Tuning a nanobody against the bacterial toxin YoeB

A histidine, flanked by a lysine and an arginine in a helix, marked the site on the bacterial toxin YoeB where this nanobody sat. The structures here were computed, and every effect on binding came from a calculated assessment of the interface, with nothing measured at the bench.

Target sequence: MMEIKELRDDLKLYLKKHNLLKKYNKAKGLFENNPLHPSLNTEILEPKHRLIYSFRIDIQYRAIFLYIDDNEIEIIAITNHYK

Starting nanobody: EVQLVESGGRLVRTGGSLRLSCAASGRISSIYLVGWFRQAPGKEREVVAAIRWSAGPRWHADFVKGRFTISRDNAKNTVYLQMNSLKPEDTAVYYCAAAESRSGVGEYKYWGQGTQVTVSS

Modelled complex:
Amino acid sequence: MMEIKELRDDLKLYLKKHNLLKKYNKAKGLFENNPLHPSLNTEILEPKHRLIYSFRIDIQYRAIFLYIDDNEIEIIAITNHYK
Amino acid sequence: EVQLVESGGRLVRTGGSLRLSCAASGRISSIYLVGWFRQAPGKEREVVAAIRWSAGPRWHADFVKGRFTISRDNAKNTVYLQMNSLKPEDTAVYYCAAAESRSGVGEYKYWGQGTQVTVSS
Repeated sequence: MMEIKELRDDLKLYLKKHNLLKKYNKAKGLFENNPLHPSLNTEILEPKHRLIYSFRIDIQYRAIFLYIDDNEIEIIAITNHYK
Repeated sequence: EVQLVESGGRLVRTGGSLRLSCAASGRISSIYLVGWFRQAPGKEREVVAAIRWSAGPRWHADFVKGRFTISRDNAKNTVYLQMNSLKPEDTAVYYCAAAESRSGVGEYKYWGQGTQVTVSS
């Protein structure tokens, strides 16, 4: 089962400011249960060799993440674009 | 600082196999990512494969998929590149490089001296 590390405080504030907390918590639950859940559109970012990934929070926002262990990830940014 | 030392490069025949090693020392706890790069004479340096330092995913370039495998031995602080089904086109100097976890994620700051791989007909 996958685990998302506790968010940095700045990311929590960003999610709150943009009314994304509920959507993030839903996406987190889906991701921790199945990172390949279709609604997440989990993908690797270019260039792929840097091993930086994203999953969808909603139609406008994505969480950017790194694997820190085989079963644990850290969110490093929230972005307001598909790219 | 982080020091990287490649070894294992040599002359091999087409179809042969070779394993390269990249031994890391120094502030290795700061390493997030290790990559293998190669550069042939007159060509641009290109990334071959990359791996998360301690645990996690790996990646291989399409031109080496099925032939090369990146791996690590955490107890020895060493990353490997297993090279199978070698072709003359694989002839190059192979470098390992490391990126730090905090600043410059995905930016390779530390580089080894390189090891020559030559694949003959």

Numbering runs sequentially along each chain, without an antibody scheme. At the start, target His49 was surrounded by the nanobody's Val47, Ala50, Trp59 and Tyr108. CDR1 lay against target Arg50, Leu51 and Leu66, while CDR2 reached across to target Tyr67, Asp69 and Asp70. Each variant was built on and compared with the working design, meaning the best one so far, and all mutations were in the nanobody.

The first variant had threonine in place of Ala50 and serine in place of Trp59, both in CDR2, and was predicted to bind worse. Both original residues had rested against target His49, with the tryptophan also covering Lys48. No reliable pose emerged, so the loss of that broad ring was only a plausible explanation.

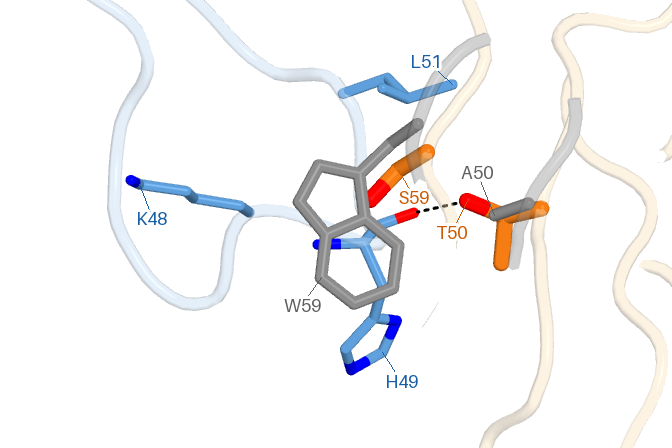
Serine in place of Trp59 and threonine in place of Ala50, with old side chains in gray, new ones in orange, and target Lys48, His49 and Leu51 in blue. These views use one predicted model apiece and draw its polar contacts as dashes; only those that persist from model to model count as bonds in the text.

Threonine in place of Leu33, tyrosine in place of Ala55 and aspartate in place of Trp59 were predicted to impair binding severely. This altered the partners of target Arg50 and Leu51, of Asp69, and of Lys48 and His49, respectively. The variant could not be placed with confidence, leaving its contacts unknown.

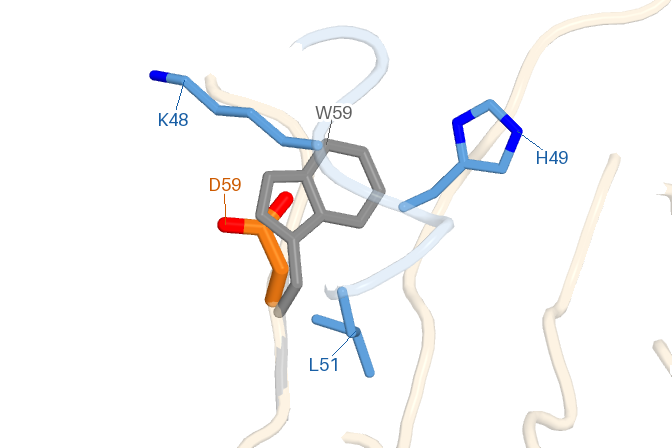
Aspartate in place of Trp59, beside target Lys48, His49 and Leu51.

With proline in place of Leu33 in CDR1 and serine in place of Ala55 in CDR2, predicted affinity rose, and this became the working design. Pro33 only grazed the target, but Ser55 reached target Asp70 as well as Asp69, an acidic patch that may suit a small polar residue. Nanobody Arg52 also moved its hydrogen bonding from the backbone of target Tyr67 to that of Arg50 and Leu51. In CDR1, Ile31 gained target Ile68 while Tyr32 left target Leu66.

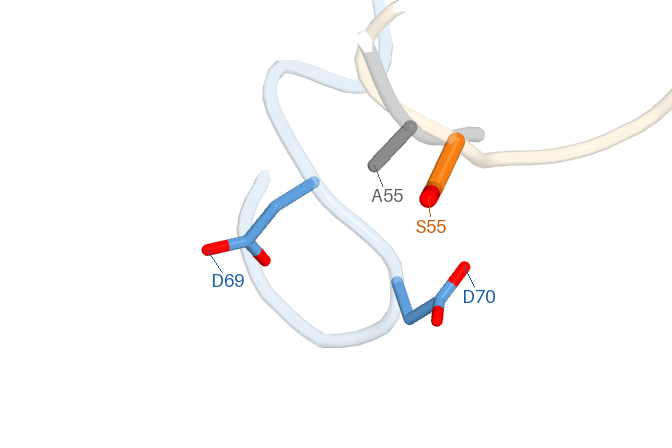
Serine in place of Ala55, beside target Asp69 and Asp70.

Methionine in place of Arg102 and threonine in place of Tyr108, both in CDR3, were predicted to weaken binding. Arg102 had formed a salt bridge with target Glu74, which neutral methionine could not replace. The short threonine gave up the tyrosine's packing and hydrogen bonds with target His49. Either loss could have contributed.

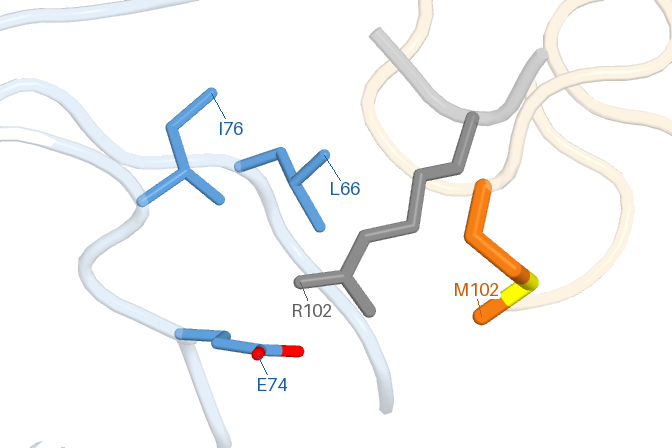
Methionine in place of Arg102, with target Leu66, Glu74 and Ile76.

A variant with leucine in place of Ser54, glutamate in place of Trp59 and aspartate in place of Tyr108 was predicted to bind worse. Leu54 found no lasting partner. Glu59 lay against target Ile44 and Leu51 and hydrogen bonded to Tyr53, but that apparently did not make up for stripping the aromatic rings from around target His49.

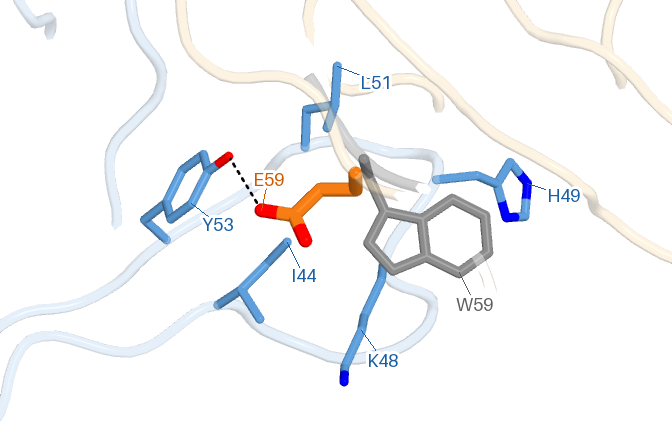
Glutamate in place of Trp59, among target Ile44, Lys48, His49, Leu51 and Tyr53.

With lysine in place of Arg52, glycine in place of Ser103 and threonine in place of Val105, predicted affinity fell sharply. Lys52 kept the charge and the contact with target Leu51, but bonded to the target backbone at Tyr67 instead of Arg50 and Leu51. Arginine's flat, branched tip may have fitted that stretch better. CDR3 also lost hydrogen bonds, from Gly104 to target Arg50 and from Tyr108 to the side chain of target His49.

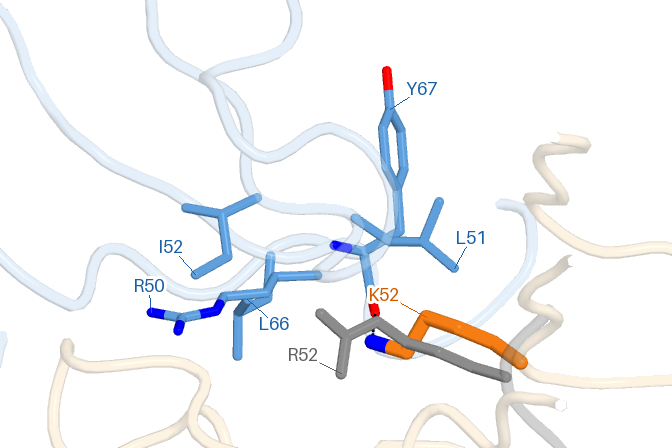
Lysine in place of Arg52, with target Arg50, Leu51, Leu66 and Tyr67.

Next came tryptophan in place of Arg102, aspartate in place of Ser103 and glutamine in place of Val105, together predicted to weaken binding greatly. Trp102 settled on target Leu66 and Ile76 at the cost of the Glu74 salt bridge, Asp103 made no stable contact, and Gln105 stayed peripheral. The hydrophobic contact seemed a poor trade for the charge pair.

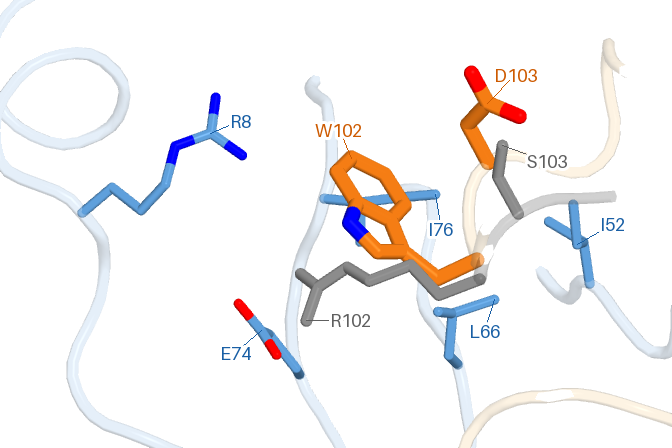
Tryptophan in place of Arg102 and aspartate in place of Ser103, near target Ile52, Leu66, Glu74 and Ile76.

Threonine in place of Ile28 and glycine in place of Pro57 were predicted to impair binding. Position 28 in CDR1 had no persistent target contact either way. Pro57 in CDR2 had leaned on target Tyr53 and Tyr67, whereas glycine merely brushed Leu51. Lost ring packing and a floppier loop were both reasonable suspects.

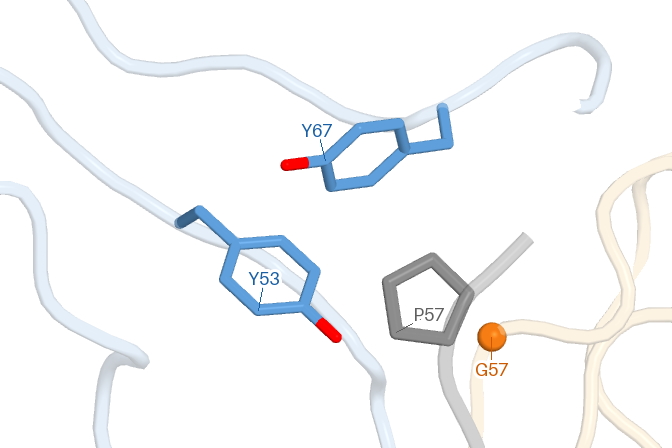
Glycine in place of Pro57, beside target Tyr53 and Tyr67.

Prolines in place of both Ala50 and Arg52 gave a variant predicted to bind far worse, with no dependable pose. Proline could not donate the hydrogen bonds that arginine had made to the target backbone, and the prolines may also have distorted CDR2 beside target His49.

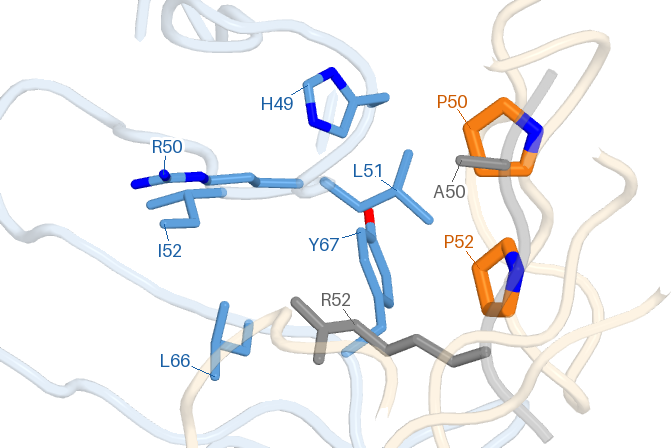
Prolines in place of Arg52 and Ala50, with target His49, Arg50, Leu51 and Leu66.

Threonine in place of Gly56, aspartate in place of Ser103 and threonine in place of Val105 were predicted to strengthen binding, and all were carried forward. Thr56 kept the backbone hydrogen bond to target Asp70 and added one through its hydroxyl, a natural partner for a carboxylate. That was the most visible gain, though it was not tested alone. The two new CDR3 residues still only skimmed the target, and nanobody Tyr108 lost its grip on target His49.

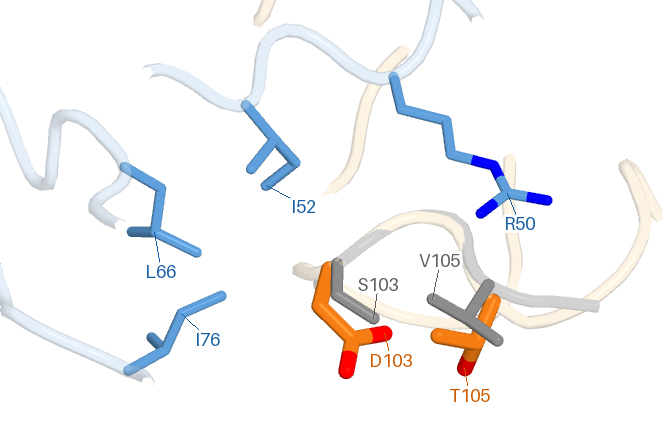
Aspartate in place of Ser103 and threonine in place of Val105, near target Arg50, Ile52, Leu66 and Ile76.

With aspartate in place of Pro33 and methionine in place of Ile51, predicted affinity fell steeply. Asp33 formed no salt bridge with nearby target Arg50, and Met51 stayed at the fringe of target Leu51. Nanobody Ile31 lost target Ile68, but other contacts appeared, so the interface offered no clear explanation for so large a drop.

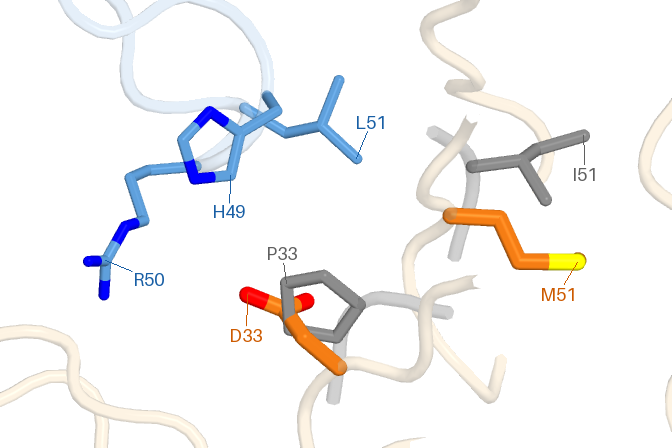
Aspartate in place of Pro33 and methionine in place of Ile51, with target His49, Arg50 and Leu51.

Tyrosine in place of Ser54 and glutamine in place of Trp59 were predicted to impair binding greatly. Ser54 had by then been hydrogen bonding to the backbone of target Ile68, and the bulky tyrosine did not. Gln59 contacted target Ile44, Lys48 and Leu51 but left His49. Nanobody Tyr108 returned to that histidine, apparently without compensating.

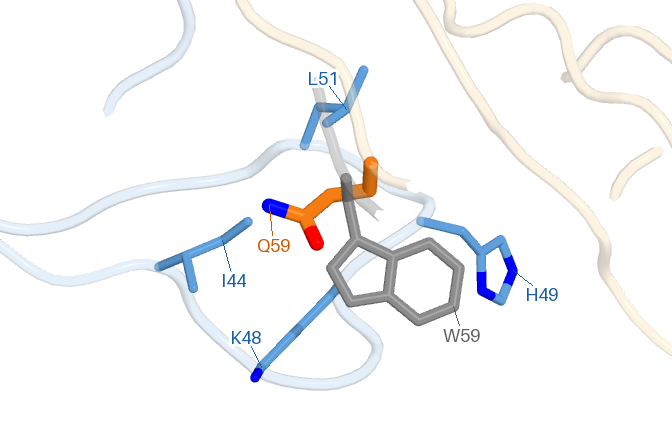
Glutamine in place of Trp59, among target Ile44, Lys48, His49 and Leu51.

The variant with phenylalanine in place of Arg52 and serine in place of Arg102 was predicted to bind much worse. Its pose was uncertain, but a phenyl ring could not reproduce the hydrogen bonds to target Arg50 and Leu51, nor serine the salt bridge to target Glu74.

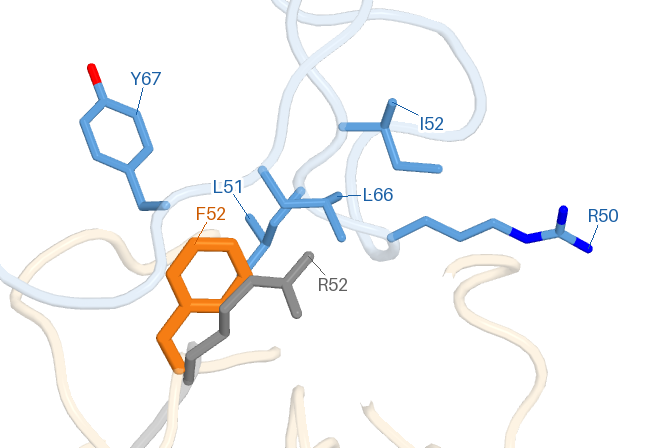
Phenylalanine in place of Arg52, with target Arg50, Leu51, Leu66 and Tyr67.

Valine in place of Pro33, with glycines in place of Pro57 and Tyr108, was predicted to weaken binding. The nanobody sat differently, with Val33 against target Leu51 and the Gly108 backbone bonded to target His49. Position 57 again lost target Tyr67, although the changed pose made individual effects hard to separate.

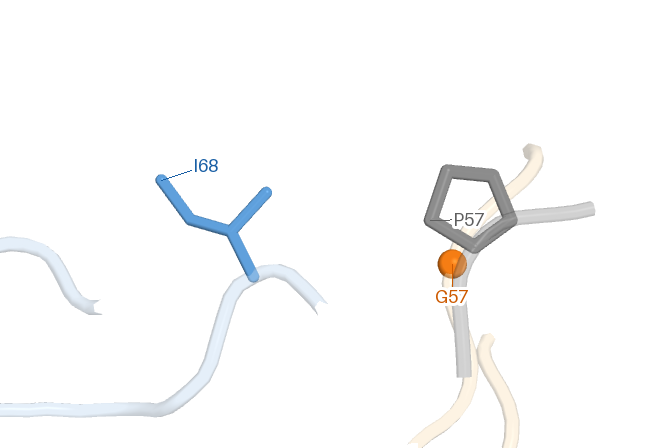
Glycine in place of Pro57 near target Ile68, with the old nanobody laid onto the new pose.

With methionines in place of Ile51 and Ser54, predicted affinity fell a long way. Met51 remained marginal, while Met54 traded the hydrogen bond to target Ile68 for contact with Asp69, an unpromising neighbor for a greasy chain. Met51 had also been in an earlier large drop, so position 54 could not take all the blame.

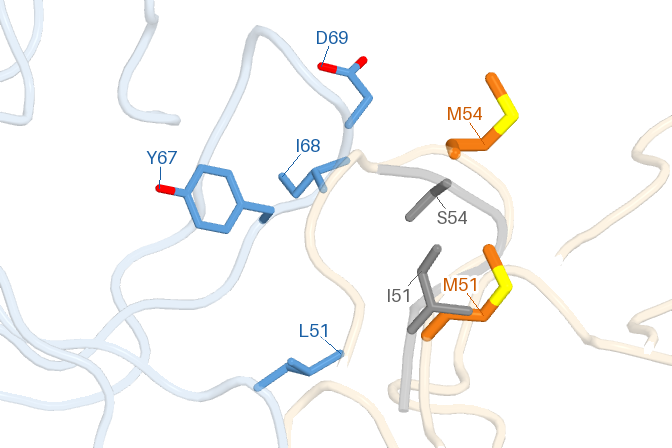
Methionines in place of Ser54 and Ile51, with target Leu51, Tyr67, Ile68 and Asp69.

Leucine in place of Tyr32 in CDR1 and threonine in place of Arg58 in CDR2 were predicted to improve binding, and both were kept. Position 32 held no regular target contact before or after, and position 58 only glanced against target Leu51. The benefit may have been indirect, since nanobody Pro33 now pressed on target Arg50 and the backbones of nanobody Thr105 and Gly106 gained hydrogen bonds to it.

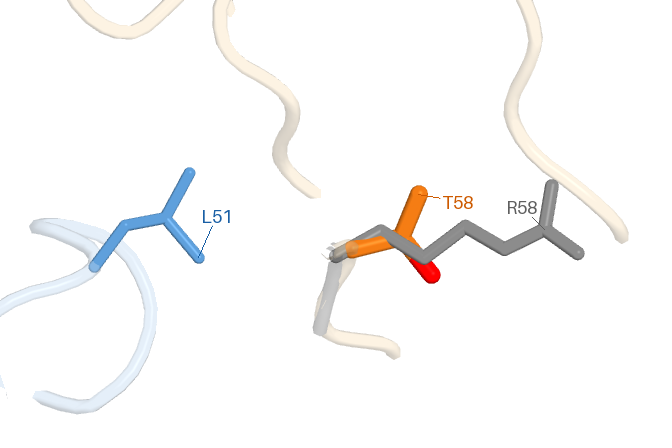
Threonine in place of Arg58, beside target Leu51.

That variant was the best overall, predicted to bind far better than the start and with a confidently modelled interface. Its accumulated mutations were Leu32, Pro33, Ser55, Thr56, Thr58, Asp103 and Thr105.

Final nanobody: EVQLVESGGRLVRTGGSLRLSCAASGRISSILPVGWFRQAPGKEREVVAAIRWSSTPTWHADFVKGRFTISRDNAKNTVYLQMNSLKPEDTAVYYCAAAESRDGTGEYKYWGQGTQVTVSS

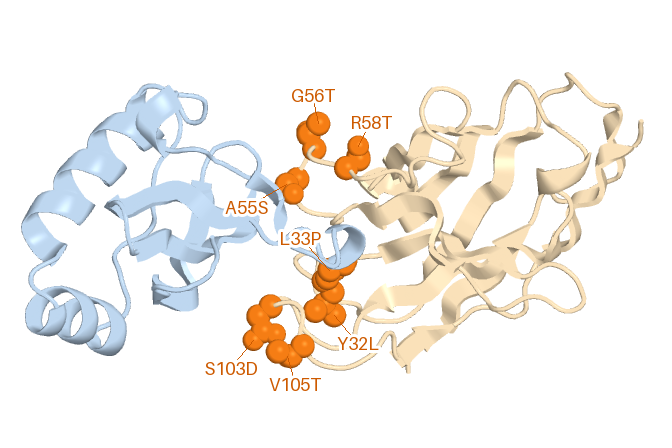
The whole final complex, with YoeB in pale blue, the nanobody in pale orange and side chains that differ from the start as orange spheres.

Because mutations always came in groups, the preferences at single positions remained inferences. Around target His49, the predictions favored a large aromatic at nanobody position 59, supported by Val47, a small Ala50 and Tyr108, although the tyrosine's contacts came and went. They favored arginine at 52 for the backbone of target Arg50 and Leu51, arginine at 102 for target Glu74, and a CDR3 backbone at 104 to 106 positioned to hydrogen bond with target Arg50.

Along target Tyr67 to Asp70, the predictions favored small hydroxyl side chains at nanobody positions 54 to 56, followed by proline at 57, with nanobody Ile31 covering target Leu66 and Ile68. They disfavored variants that replaced Arg52 (even with lysine) or Arg102, made position 59 small or polar, put bulk at 54, or introduced glycine at 57 or methionine at 51.